Researcher: The target is a stress-response A/B barrel domain-containing protein from Micrococcales, possibly just one domain of it: MIAHVAVFTFGPEMTEERTEALAVELRAMALRIPSIKRYTAGPNLRMRPGGADFGVVAVLEDQAGIDAYLDSPDHVDLVTTSIAPFLVQRQAVQVELPDDWAPLWEG

The starting design is an 80-residue minibinder: RTMAEIIRGLSPEQRERALRLADERLDEEARRAGGDRRRAERRKAILARQMRDIPPAEDAGREDPEEAARVLVEKLRLIA

Predicted complex (target, then binder):
């Protein structure tokens, strides 16, 4: 399986209210896209200084799943209305999730 | 600077010019080896919608439409 990780830095018009709304809308969108196995999105918790403003973690099976997510009309619409106008920087990566991906310790 | 900040600085006439210049850059990218026509059309649509929906600022006219087109295409590469 694949983890798609994206981080975003926004300009000043991306208020706390807009950031919270984006997280809610992205999570609701994910429920409508069957290829998404796991999903979360939200503002940087700021546990350490620096870094981006907002992050997304999506788990998908393969290349077709990635394309179905990123090219979804729902996703394109959210990007167009709620991300692109306010975006300063974005970075993304797709990393492999191994078959034995489990907690390293008893938890 | 964000796309919204740049677009607010363009007068309506400058937006027509900036859109034409941006569309030309996106079309040229799509014609190159490994180019993607669907992606180019999606980026054009994103920009056109933002130009339509974002009202000009009181000081619109401050941006250079040629420079704006270049920067807006760079920002579209971040998202689509």
């Amino acid at each position: 399986m694949i983890a798609h990780v994206a981080v975003f830095t926004f300009g000043p018009e991306m208020t706390e209210e807009r950031t919270e709304a984006l997280a809610v809308e992205l999570r609701a969108m994910a429920l409508r896209i069957p290829s998404i196995k796991r999903y979360t999105a939200g503002p940087n918790l700021r546990m350490r200084p620096g870094g981006a403003d907002f992050g997304v973690v999506a788990v998908l099976e393969d290349q077709a799943g990635i394309d179905a997510y990123l090219d979804s009309p729902d996703h394109v619409d959210l990007v167009t209305t709620s991300i692109a106008p306010f975006l300063v920087q974005r970075q993304a990566v797709q990393v492999e999730l191994p078959d034995d991906w489990a907690p390293l310790w008893e938890g | 600077r964000t796309m919204a900040e740049i677009i607010r600085g363009l007068s309506p006439e400058q937006r027509e010019r900036a859109l034409r210049l941006a569309d030309e850059r996106l079309d040229e990218e799509a014609r190159r080896a490994g180019g993607d026509r669907r992606r180019a059309e999606r980026r054009k649509a994103i920009l056109a919608r933002q130009m339509r929906d974002i009202p000009p600022a009181e000081d619109a006219g401050r941006e250079d439409p040629e420079e704006a087109a270049r920067v807006l295409v760079e920002k579209l590469r971040l998202i689509a």

Where do they meet?

Modeller: Mainly along a helical stretch of the target, from D71 to F86, with E13 and L87 in loops and R90 on a strand. The binder reaches it with its N-terminus, helices 1 and 3, and its C-terminal end. All structures and outcomes here are model predictions, so experiments could show different binding effects.

Researcher: Each substitution goes into the incumbent, the best binder so far. What does L78N do, in helix 4?

Modeller: It gives a predicted loss. Binder L78 hydrogen-bonds through its backbone to target R90, whereas the N78 design has no reliable placement. Asparagine has the same backbone groups, so leucine's side chain may help hold this end in position.

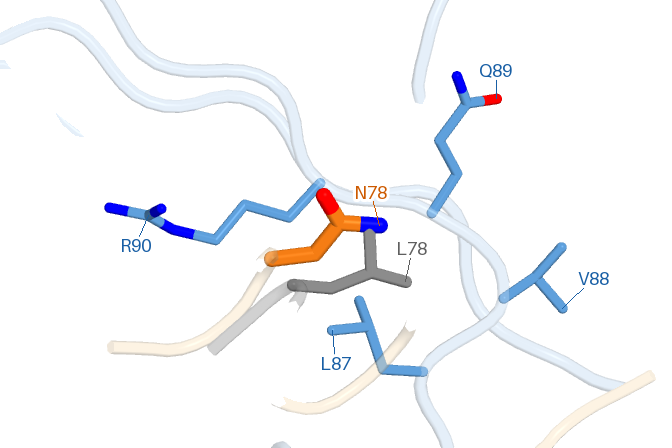
L78N beside target L87, V88, Q89 and R90, with the old side chain gray, the new one orange and target residues blue. These views use one predicted model apiece and draw its polar contacts as dashes; only those that persist from model to model count as bonds in the text.

Researcher: And R8Y, in helix 1?

Modeller: A predicted loss as well. Binder R8 forms a salt bridge with target E13, which uncharged tyrosine cannot do, and the modelled docking becomes uncertain.

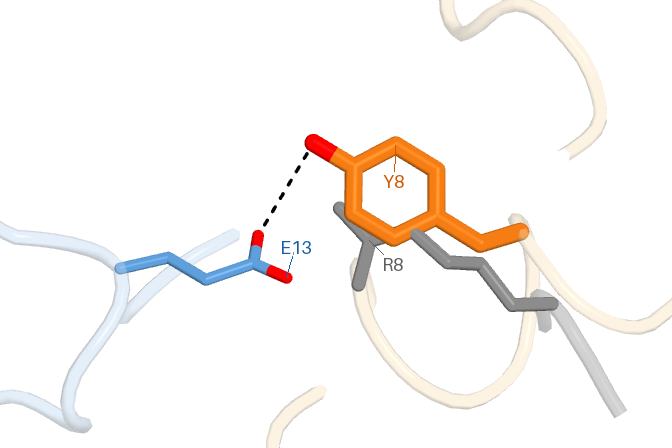
R8Y with target E13.

Researcher: What about I79A, in the C-terminal loop?

Modeller: The predicted loss is large. Binder I79 rests against target V79, A84 and L87, and with alanine no dependable arrangement emerges. A methyl group is probably too small to cover that hydrophobic patch.

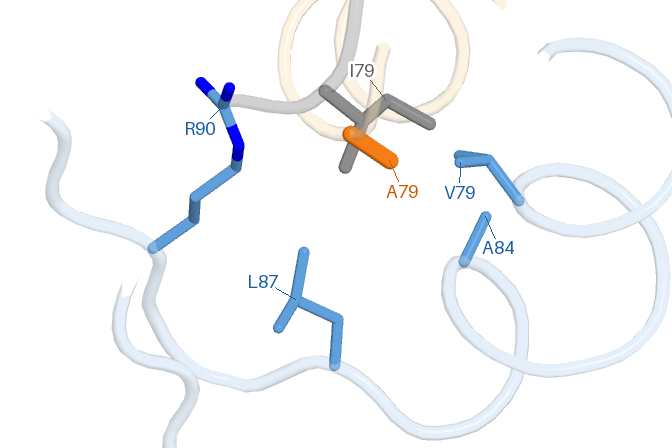
I79A with target V79, A84, L87 and R90.

Researcher: How does its neighbour fare with A80P?

Modeller: That brings a large predicted gain and becomes the incumbent. Binder A80 has no lasting contact, while proline lies against target R90. Elsewhere, binder M3 adds packing and a backbone hydrogen bond with target P85, and binder A4 meets target F86. Proline restricts the backbone, which may steady the tail and the whole pose.

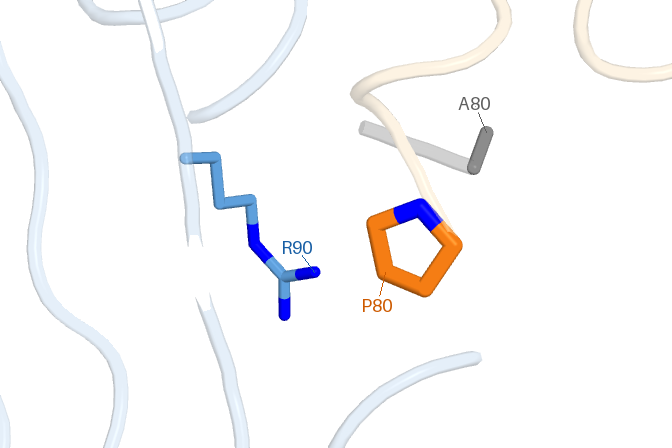
A80P with target R90.

Researcher: What happens with I79L?

Modeller: A predicted gain, so leucine stays. Both side chains touch target V79 and A84, but binder L78 now meets target Q89 and regains its backbone bond to R90, while binder A4 leaves target F86. Moving the side chain's branch away from the backbone may let the tail settle against the strand.

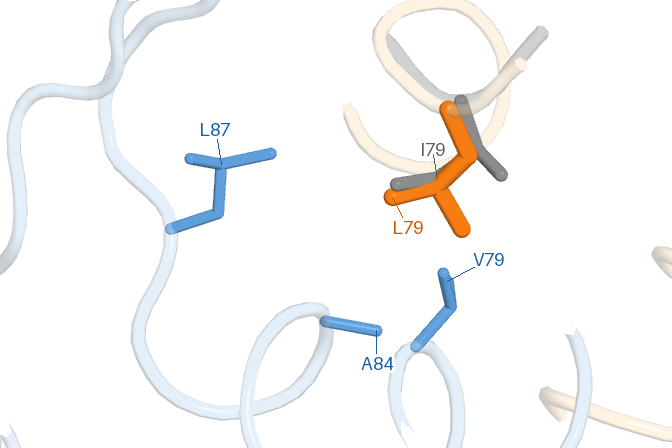
I79L with target V79, A84 and L87.

Researcher: And K75L, in helix 4?

Modeller: It joins the incumbent with a predicted gain. Lysine and leucine both only graze target L87 and V88, though binder P80 now reaches target V79. Leucine may suit those nonpolar neighbours better, but its own contacts do not explain the result.

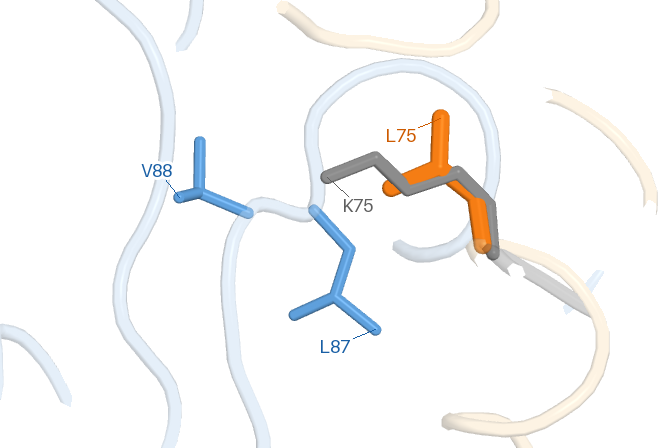
K75L with target L87 and V88.

Researcher: What does R8Y do in this background?

Modeller: The outcome is a predicted loss. Tyrosine finds no stable partner to replace the salt bridge to target E13, and binder P80 slips off target V79. Seeing this in two backgrounds suggests that the charge pair matters.

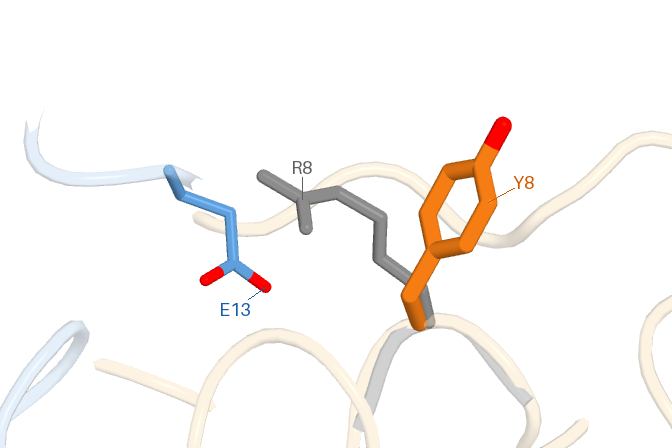
R8Y in the updated binder, with target E13.

Researcher: How about Q50L, in helix 3?

Modeller: This is a predicted gain, and it is carried forward. Binder Q50 hydrogen-bonds to the backbone of target T80 and leans on P85; leucine keeps only the P85 contact. Binder R42 adds packing with target D71, while binder M3 and P80 lose packing with target P85 and V79, respectively. A nonpolar neighbour for the proline ring seems worth more than the hydrogen bond.

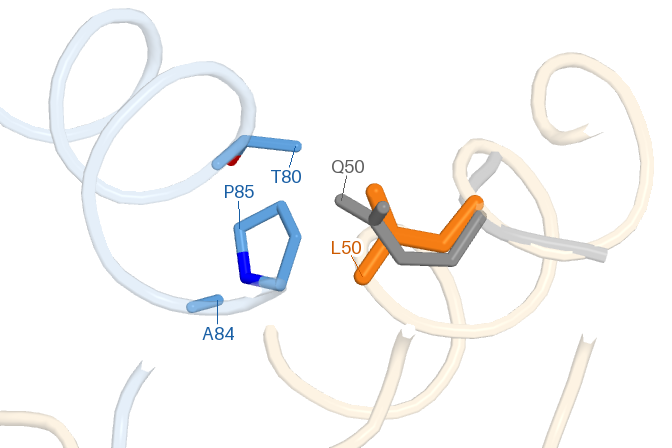
Q50L with target T80, A84 and P85.

Researcher: And E5P, in helix 1?

Modeller: The prediction is essentially unchanged, so E5 stays. The glutamate brushes target P12, and proline brushes E13 instead. Binder M3 and L50 pick up target P85 and T80, respectively, to no clear benefit. Proline is often tolerated in a helix's first turn.

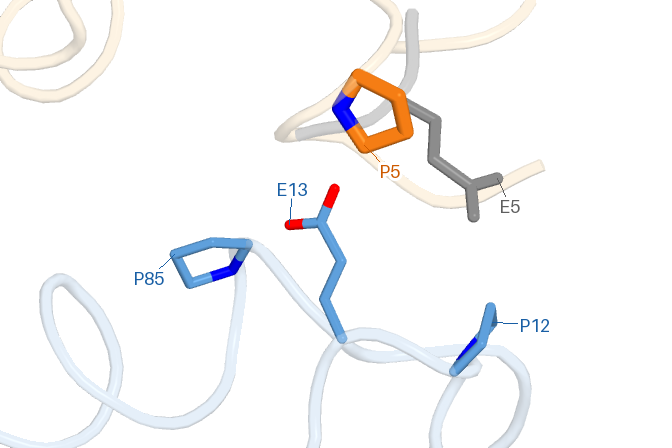
E5P with target P12, E13 and P85.

Researcher: What comes of L50I?

Modeller: No real predicted change, and the incumbent stands. Isoleucine keeps target P85 and adds A84, while binder M3 and A4 regain target P85 and F86, respectively. Extra contacts do not necessarily make a better design.

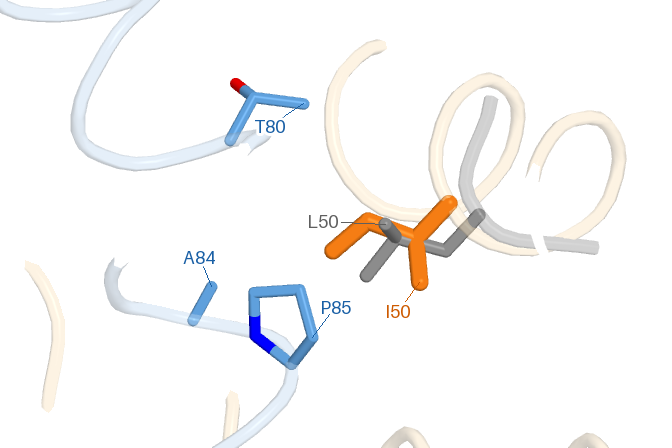
L50I with target T80, A84 and P85.

Researcher: And L50F?

Modeller: Phenylalanine produces a predicted loss. It spreads from target P85 onto T80 and A84, and binder P80 reaches target H75 and V79. However, binder M3 leaves target A84, binder R42 stops packing against target D71, and binder R49 loses its salt bridge to target D77. The bulky ring probably shifts the binder.

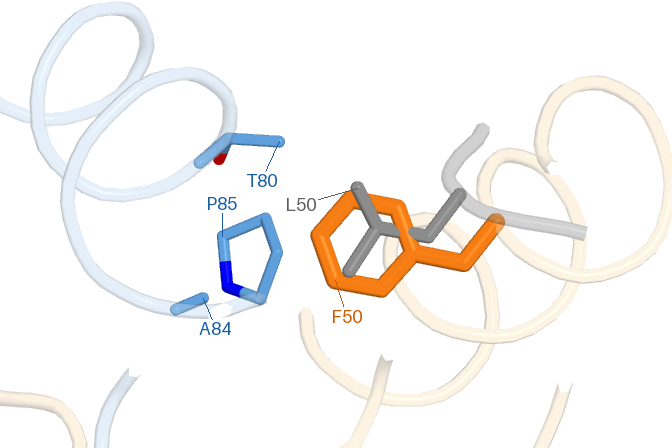
L50F with target T80, A84 and P85.

Researcher: What about R49N, also in helix 3?

Modeller: It comes out as a predicted loss. Binder R49 pairs with target D77 and lies along T80, whereas asparagine only skims T80. It seems to lack both the charge and the reach required.

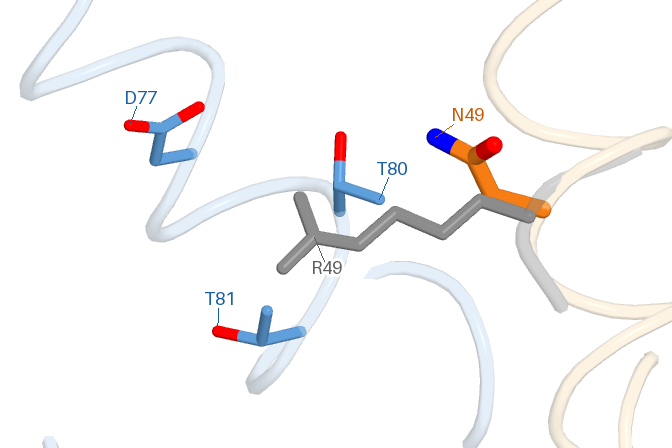
R49N with target D77, T80 and T81.

Researcher: How does I46M fare, a turn earlier?

Modeller: It is about neutral in the prediction, so I46 remains. Either residue sits against target T80, which binder L50 now touches too. This spot apparently accepts both nonpolar shapes.

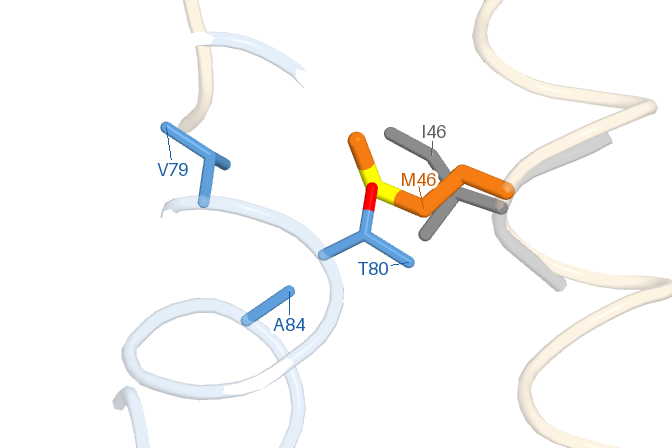
I46M with target V79, T80 and A84.

Researcher: And L50V?

Modeller: The prediction holds level, and leucine is retained. Valine still meets target P85, as binder M3 now does. A smaller aliphatic side chain appears sufficient here.

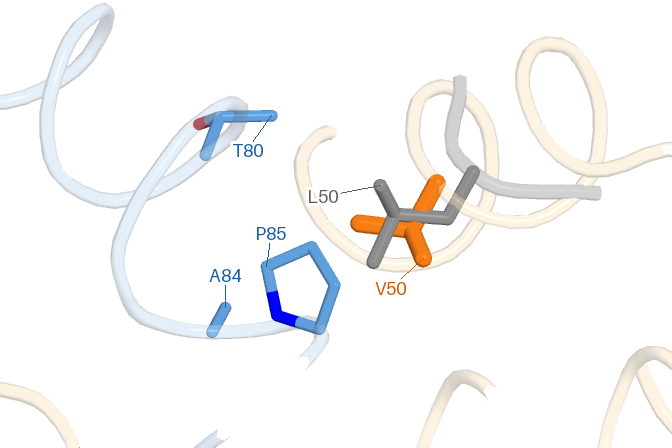
L50V with target T80, A84 and P85.

Researcher: What does L79F do in the tail?

Modeller: A large predicted loss follows. Phenylalanine keeps leucine's contacts with target V79 and A84 and adds I83 and L87, but binder R42 loses its packing against target D71. Considering alanine's result too, I infer that this patch needs a medium-sized side chain, though the contacts alone do not explain so steep a drop.

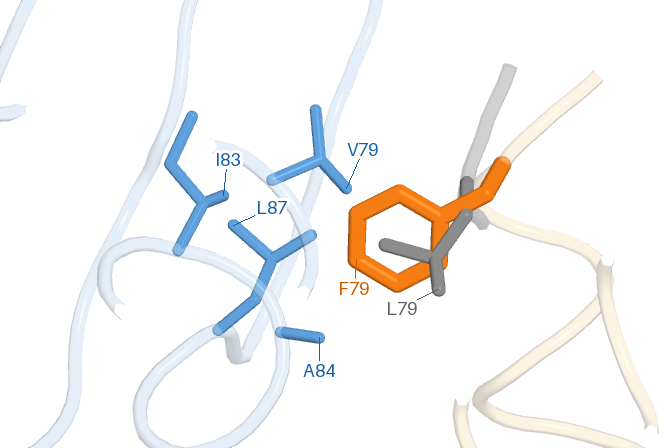
L79F with target V79, I83, A84 and L87.

Researcher: And T2L, near the N-terminus?

Modeller: This step yields a predicted loss. Binder T2 hydrogen-bonds to the backbone of target P85 and nestles against F86. Leucine gives up both for target G11 and V88, while binder L50 adds target T80. Threonine's hydroxyl probably helps anchor this end.

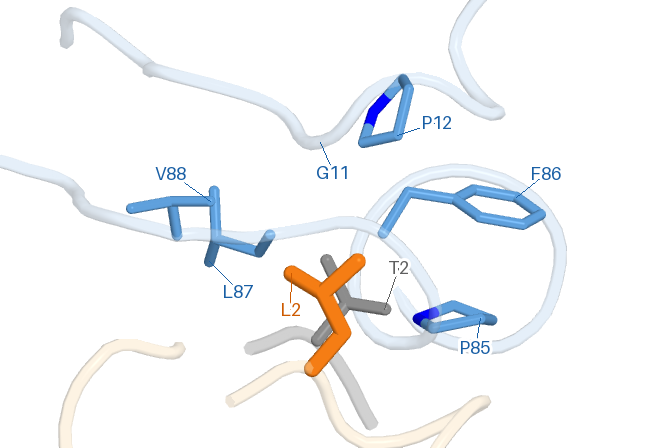
T2L with target G11, P12, P85, F86, L87 and V88.

Researcher: Which design is best overall?

Modeller: The one carrying A80P, I79L, K75L and Q50L, a large predicted gain over the start, with a confidently modelled interface: RTMAEIIRGLSPEQRERALRLADERLDEEARRAGGDRRRAERRKAILARLMRDIPPAEDAGREDPEEAARVLVELLRLLP

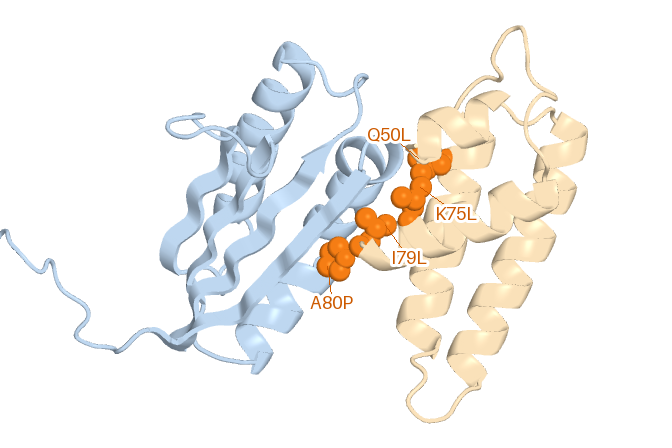
The whole final complex, with the target pale blue, the binder pale orange and side chains that differ from the start as orange spheres.

Researcher: What does this target want from a binder?

Modeller: The predictions favor nonpolar packing flanked by charge pairs. In the binder's tail, they prefer leucine at 79 against target V79 and A84, proline at 80 against target R90, and leucine at 75 and 78. Binder position 50 suits leucine, isoleucine or valine against target P85, and position 46 takes isoleucine or methionine against target T80.

Around these, they favor binder R8 opposite target E13, binder R49 opposite target D77, and binder T2 bonding to target P85. Binder R38 and R42 also pair with target D71, and binder M3 and A4 meet target A84 and P85, though no step tests those four binder positions.

They disfavor phenylalanine at binder 50 or 79, alanine at 79, asparagine at 78, leucine at 2, and the neutral replacements tried at 8 and 49.